The target is dTTP/UTP pyrophosphatase from the Bacteroidota/Chlorobiota group.

Target sequence: MLGNLDKYQIILASNSPRRKELMSGLGVDYVVRTLPDVDESYPADLAGAEIPEYISREKADAYRSIMQPGELLITADTIVWLDGKVLGKPEGREGAVEMLRSLSGKSHQVFTGVCLTTTEWQKSFTAASDVEFDVLSEEEIRYYVDKYQPMDKAGAYGVQEWIGYIGVKSISGSFYNIMGLPIQKLYGELKKL

Starting minibinder sequence: DELLLKFKLVDQLFQIVIKHKDKLSPEDLEEFKEFHEKIMKGEATAEEIQQYIIRIQKIIDSQ

In silico complex, binder last:
Amino acid sequence: MLGNLDKYQIILASNSPRRKELMSGLGVDYVVRTLPDVDESYPADLAGAEIPEYISREKADAYRSIMQPGELLITADTIVWLDGKVLGKPEGREGAVEMLRSLSGKSHQVFTGVCLTTTEWQKSFTAASDVEFDVLSEEEIRYYVDKYQPMDKAGAYGVQEWIGYIGVKSISGSFYNIMGLPIQKLYGELKKL
Amino acid sequence: DELLLKFKLVDQLFQIVIKHKDKLSPEDLEEFKEFHEKIMKGEATAEEIQQYIIRIQKIIDSQ
């Protein structure tokens, strides 16, 4: 379906298991290549979707010096946005519990920035999803944290896990974006190349 | 385009299940989890996903 990409060697610059799974769903050949210690800082005046779009470009720019002609680099960044603030990865078990308390009974946004980069050009885009949580009990929060160990996830949750079945009241936008890669929009952009 | 149809159908399926989770039995939710795993492995066709949506909707409507 994406035969126009046969001219590229596609590189996913992420070790995220979720992004690898989603990328494989596109049915294209790709390799994973990551660099250690890529700076993910961003200017304090950015808000919402601007943040992960900026970070996705910053990640891509770190790779430019090692890219070869014919390579198509895909970088991405995903944030949980609650009450005007980025929720990152929690600090330890209790950090995860506190973060889920803060999301409980509220709506938040998940923004992903994606950057496509070659040696000749660069293009980025964003995707947004809204997520509304039910009020979560202390028992539900601690069960999820203890069993699923979500400390490696922004917002302390994976929507594809138990909490998505019992704790999410509604979603607007793509489920895949909440998982970490807006594959519908990515597919549309790749078709244009 | 079958790939775009599959992505759209998966989003529809998740929205239906999340919205109506109180009308689904534990057995229904376990079956959904197994089917979702099949989808993520690339082992479900768009038609199979459509038929699953229809079946889940019938269960919801019967409540």

All structures and binding effects here are computed estimates that experiments would have to confirm.

What does G42H do to the starting design?

The modelled interaction gets much stronger, and this variant becomes the parent sequence. Gly42, in a binder loop, has no lasting contact with the target. His42 lies against the target's helical Ser24 and Gly25 and hydrogen-bonds to the backbone of Glu21 and Gly25. Its flat, polar ring can do both jobs at once, which probably gives the loop an anchor. The binder's Phe7 also gains contact with target Tyr187.

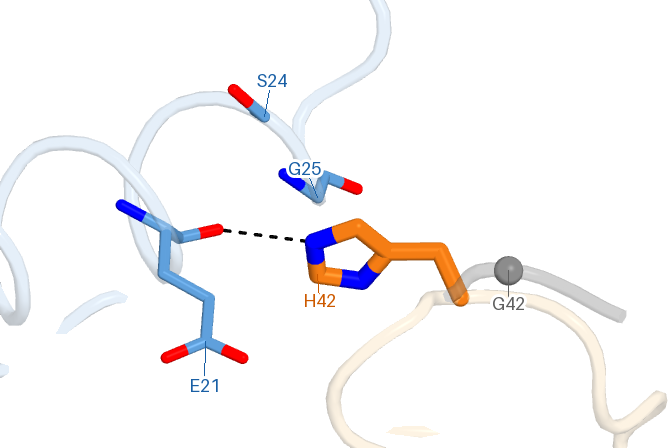
G42H beside target Glu21, Ser24 and Gly25, with the old residue in gray, the new one in orange and the target's residues in blue. The close-ups each come from a single predicted structure, whose polar contacts are dashed; some don't hold up in repeat predictions, and the text doesn't count them.

How does L3M, early in the binder's first helix, compare with the parent sequence?

It weakens the modelled interaction, so Leu3 stays. Both side chains rest against the target's Leu26 and Tyr187, so the contacts do not explain the difference. Methionine's more flexible chain may be costlier to hold in place.

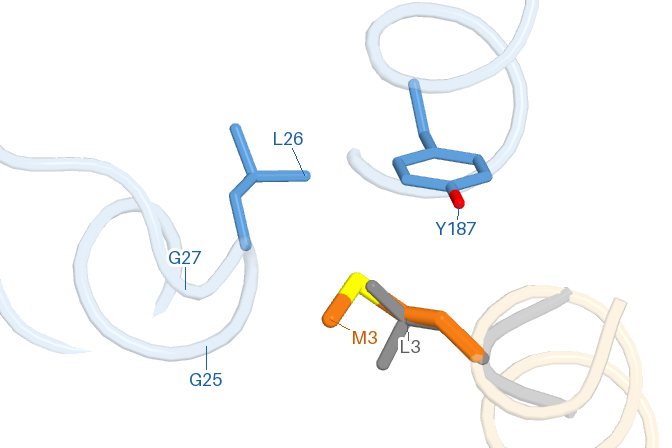
L3M near target Leu26 and Tyr187.

What follows from Q15K, farther along that helix?

The modelled interaction is about the same, and the edit is not kept. Gln15 sits against the target's Ile171, whereas Lys15 hydrogen-bonds to the backbone of target Gly173. The binder's Ile18 also loses touch with target Ser170. These gains and losses may roughly cancel.

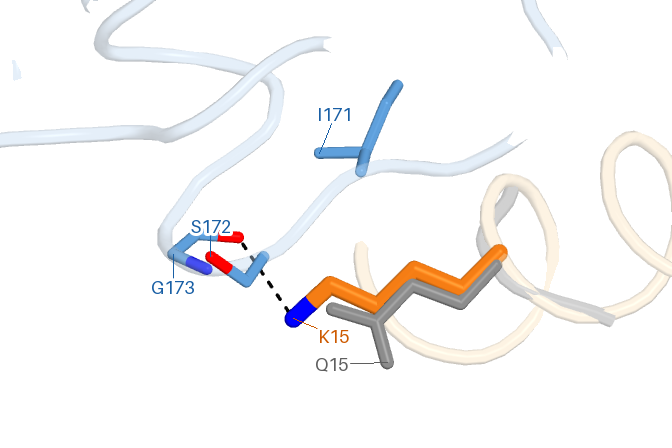
Q15K with target Ile171, Ser172 and Gly173.

How does L4N+F7L+I18F+M40P fare?

The modelled interaction becomes much weaker, and the parent sequence stands. In the parent, Leu4 meets target Tyr187, while Phe7 nestles among target Leu26, Tyr176, Ile183, Gln184 and Tyr187. Ile18 covers target Val168, Ser170 and Ile171, and Met40 reaches target Glu21, Leu22 and Met179. The variant cannot be placed reliably, so its contacts are unknown. Lost nonpolar surface or a proline disturbing the second helix could be responsible, but no edit can be singled out.

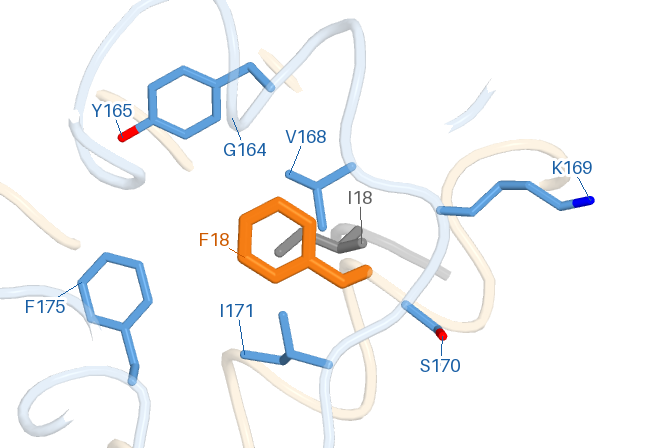
I18F amid target residues including Val168, Ser170 and Ile171.

What happens with L4I alone?

The result is a weaker modelled interaction, and Leu4 is retained. Either residue leans on the target's Tyr187, leaving no obvious cause in the contacts. Isoleucine branches closer to the backbone, which may suit this helical position less well.

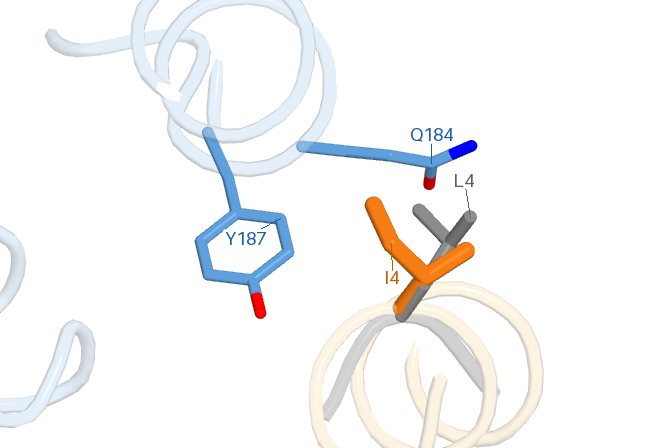
L4I next to target Gln184 and Tyr187.

What is the effect of D1I+K8L+F14V+K33W?

Together they make the modelled interaction much weaker, and none is kept. The parent's Asp1 forms a salt bridge with target Lys191 and a hydrogen bond to Tyr187, which an isoleucine side chain cannot do. Lys8 only grazes target Gln184, while Phe14 contacts target Phe175 and Lys33 contacts target Tyr165. No dependable bound arrangement emerges for the variant. Removing the charge at position 1 and the ring at position 14 are both plausible causes.

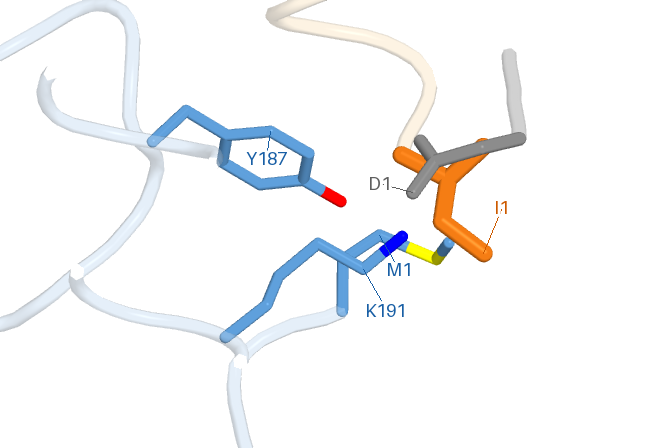
D1I near target Met1, Tyr187 and Lys191, with the variant laid onto the parent's pose.

Where does D1M+Q15A+M40R+H42T leave the design?

Its modelled interaction is much weaker, so the parent sequence carries on. The variant's position on the target is uncertain. Chemically, it gives up the charge that pairs with target Lys191, most of the side chain that meets target Ile171, and the histidine ring beside target Ser24 and Gly25. It also puts a charged arginine where Met40 touches the target's nonpolar Leu22 and Met179. Any of these could contribute.

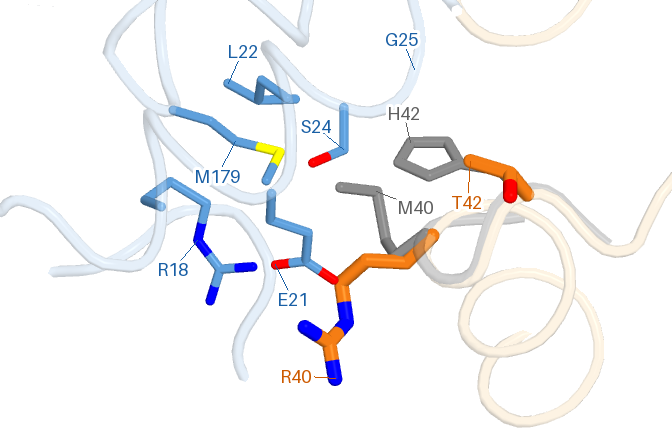
M40R+H42T overlaid on the parent's pose, near target Glu21, Leu22, Ser24, Gly25 and Met179.

What comes of L4M+F7M+D11F+I18H, all in the first helix?

The modelled interaction weakens sharply, and the edits are discarded. The parent's Asp11 hydrogen-bonds to the target's Ser174 and to the backbone of Phe175, bonds that a phenylalanine ring cannot supply. The other edits alter the binder's nonpolar contacts at Leu4, Phe7 and Ile18. With no trustworthy model of the new complex, the polar and nonpolar effects cannot be separated.

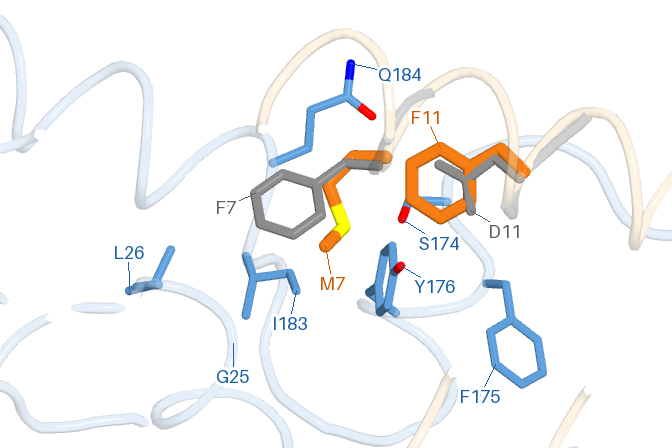
F7M+D11F superimposed on the parent's pose, with target Leu26, Ser174, Phe175, Tyr176 and Gln184.

How does the design respond to D1T+F7Y+V10I+K21F?

A much weaker modelled interaction results, and the parent sequence is unchanged. The edits remove the charges behind the salt bridges from binder Asp1 to target Lys191 and from binder Lys21 to target Asp134. They also add a hydroxyl to Phe7 in largely nonpolar surroundings and enlarge Val10 beside target Tyr176. Lost charge pairing or crowding might matter, though the variant's placement is too uncertain to tell.

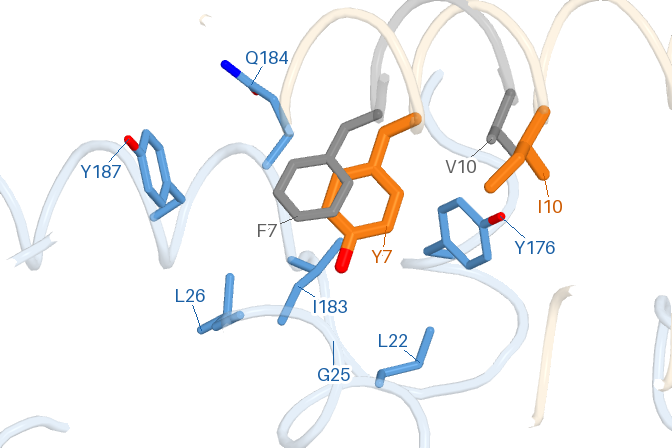
F7Y+V10I among target Leu26, Tyr176, Ile183, Gln184 and Tyr187.

What does H36F, in the second helix, change?

The modelled interaction gets stronger, and the edit joins the parent sequence. His36 touches the target's Gln160 and Phe175, whereas Phe36 touches only Phe175. Elsewhere, the binder's Phe14 picks up target Gly164 and its Ile18 lets go of target Val168. A wholly nonpolar ring is probably a better neighbor for Phe175, suggesting that matching chemistry can matter more than reaching extra residues.

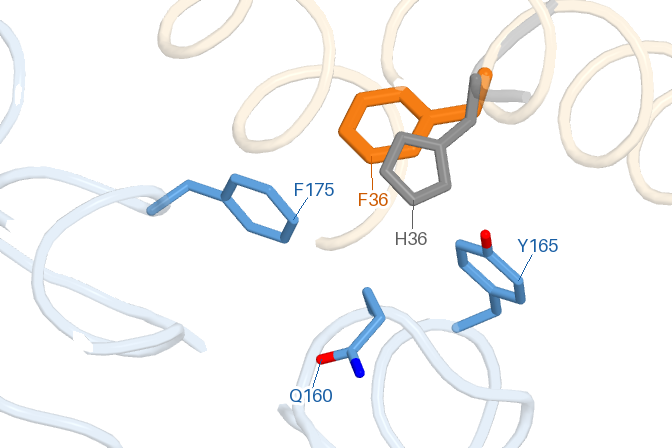
H36F with target Gln160, Tyr165 and Phe175.

What happens when L3A shortens a first-helix side chain?

The modelled interaction gets weaker, and leucine remains. Ala3 still meets the target's Tyr187 but no longer reaches Leu26, which probably leaves that nonpolar patch less well covered. The binder's Gln15 also moves its hydrogen bond from the backbone of target Gly173 to that of Ile171.

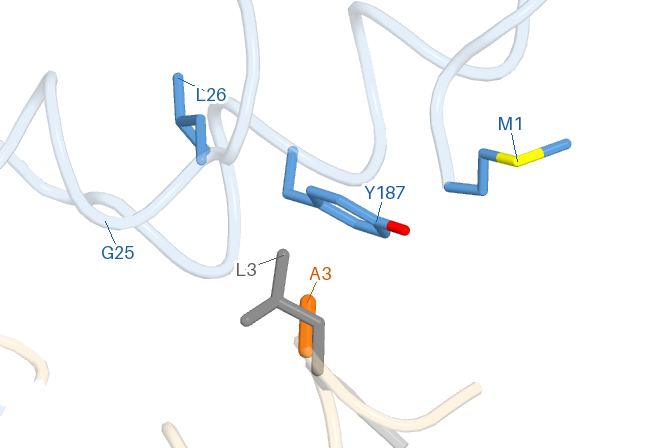
L3A beside target Leu26 and Tyr187.

And what does L3P do at the same position?

It too weakens the modelled interaction and is dropped. Pro3 keeps target Tyr187 and loses Leu26, and the binder's Gln15 makes the same switch. Phe7 gains target Gly25 and Phe36 gains target Gln160, while Met40 loses target Glu21. Since methionine reaches Leu26 and still falls short, leucine's particular shape seems to matter along with its reach.

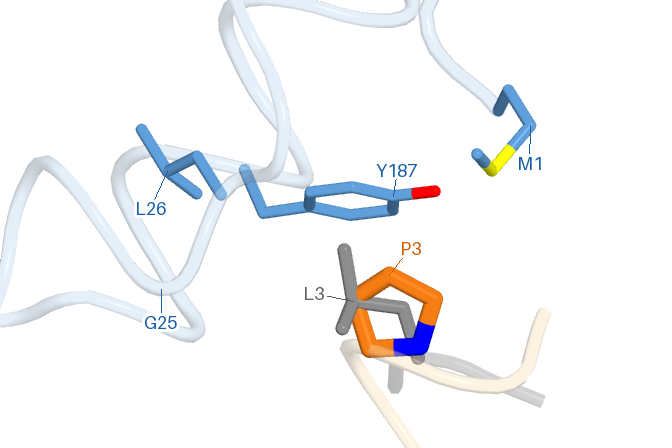
L3P with target Gly25, Leu26 and Tyr187.

How does L3P+F14L+K41Q+H42N compare?

The modelled interaction is much weaker, and nothing is carried forward. The parent's Phe14 is surrounded by the target's Val159, Gly164, Tyr165, Ile171 and Phe175. His42 bonds to the target backbone, and Lys41 merely brushes target Glu21. The variant has no reliable bound structure. L3P is unfavorable alone, and losing the rings at positions 14 and 42 may add to the cost.

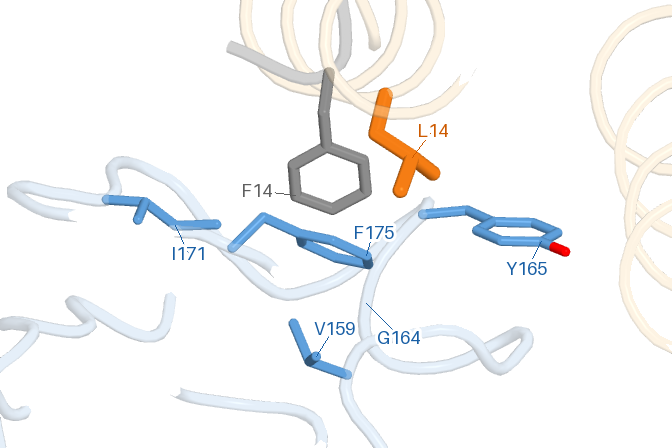
F14L among target Val159, Gly164, Tyr165, Ile171 and Phe175.

What is the outcome of F14R by itself?

This edit makes the modelled interaction much weaker, so Phe14 stays. Arginine's contacts cannot be established, but it replaces an aromatic ring in the mostly hydrophobic pocket lined by target Val159, Tyr165, Ile171 and Phe175. Burying a charge there is likely to be costly. Because nothing else is edited, the loss traces to position 14.

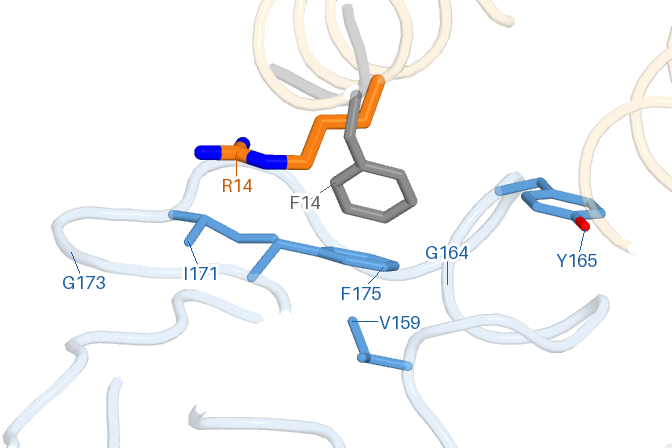
F14R with target Val159, Tyr165, Ile171 and Phe175.

What does K8E+V10G+K19R+M40L bring?

The modelled interaction strengthens, and this variant becomes the parent sequence. Glu8, like the lysine before it, hardly reaches target Gln184. Gly10 gives up most of valine's contact with target Tyr176, which the binder's Asp11 now lies against. Arg19 skims target Lys169 and Ser170, where Lys19 has no stable partner, and Leu40 keeps target Met179 while losing Glu21. The binder's Phe7 and Phe14 lose target Tyr187 and Gly164, respectively. These contacts do not readily explain the gain, and the credit belongs to the set.

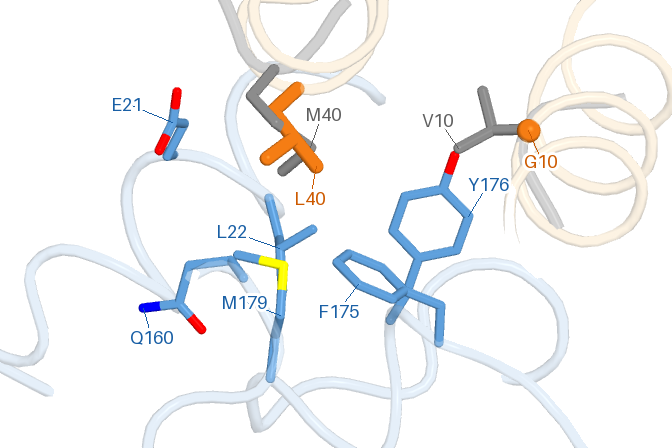
M40L+V10G near target Glu21, Tyr176 and Met179.

How does D1S+E8M+F14Y+R19L turn out?

The modelled interaction weakens greatly, leaving the parent sequence in place. Glu8 and Arg19 are marginal contacts in the parent. Serine, however, cannot reproduce Asp1's salt bridge to target Lys191, and Tyr14 brings a polar hydroxyl to a ring that sits in the target's hydrophobic pocket. Those edits are the likelier causes, but neither is isolated and the variant's contacts are unresolved.

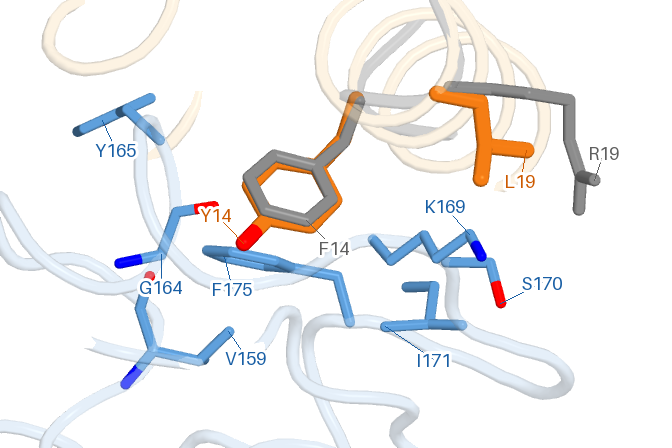
F14Y+R19L laid onto the parent's pose, with target Val159, Tyr165, Lys169, Ser170 and Phe175.

What is the result of I18V?

The modelled interaction is essentially unchanged, and Ile18 is kept. Isoleucine rests on the target's strand residues Ser170 and Ile171, while the shorter valine makes only glancing contact with Gly164, Val168, Lys169 and Ser170. The binder's Phe14 regains target Gly164, which may offset the looser fit.

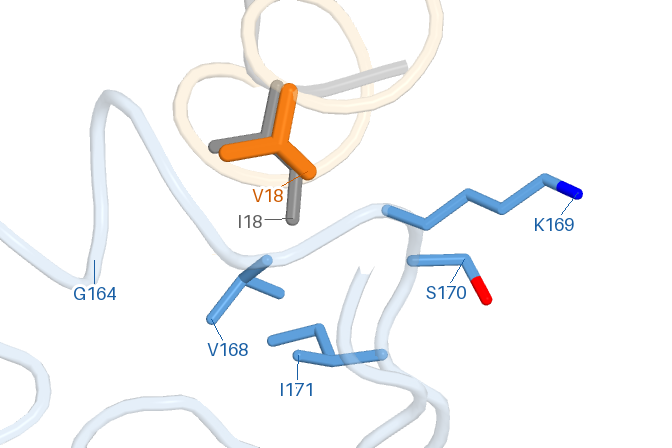
I18V near target Val168, Lys169, Ser170 and Ile171.

The best design overall carries K8E+V10G+K19R+H36F+M40L+G42H. Its modelled interaction is much stronger than the starting design's, and its interface is predicted with confidence.

Final sequence: DELLLKFELGDQLFQIVIRHKDKLSPEDLEEFKEFFEKILKHEATAEEIQQYIIRIQKIIDSQ

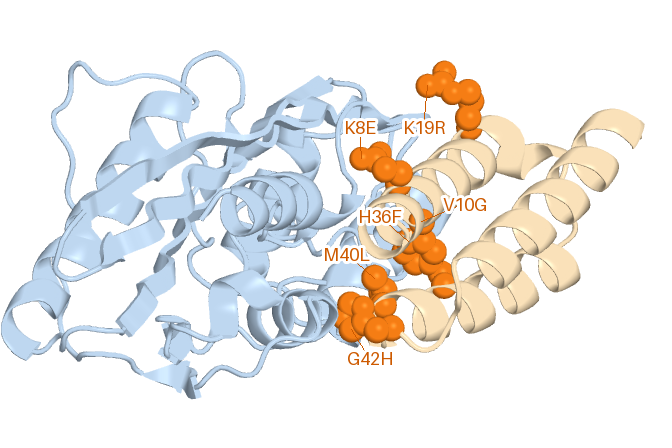
The whole final complex, with the target in pale blue, the binder in pale orange and side chains that differ from the start as orange spheres.

Against this target, the predictions favor a binder that covers its nonpolar patches with well-fitted side chains. Leu3, Leu4 and Phe7 cover the region around target Leu26, Ile183 and Tyr187. Phe14 and Phe36 meet target Phe175, with Phe32 and Lys33 on target Tyr165 and Leu40 on target Met179. In the loop, the predictions strongly favor histidine over glycine at position 42, where it can hydrogen-bond to the target's backbone.

The favored design also keeps Asp1 opposite target Lys191, Lys21 opposite target Asp134, and Asp11 bonded to target Ser174, Gln184 and the Phe175 backbone, although none of these binder residues is edited alone. Lysine at binder position 15 and valine at 18 appear tolerated. The predictions argue against arginine at 14, against methionine, alanine or proline at 3, against isoleucine at 4, and against replacing several well-seated interface residues at once.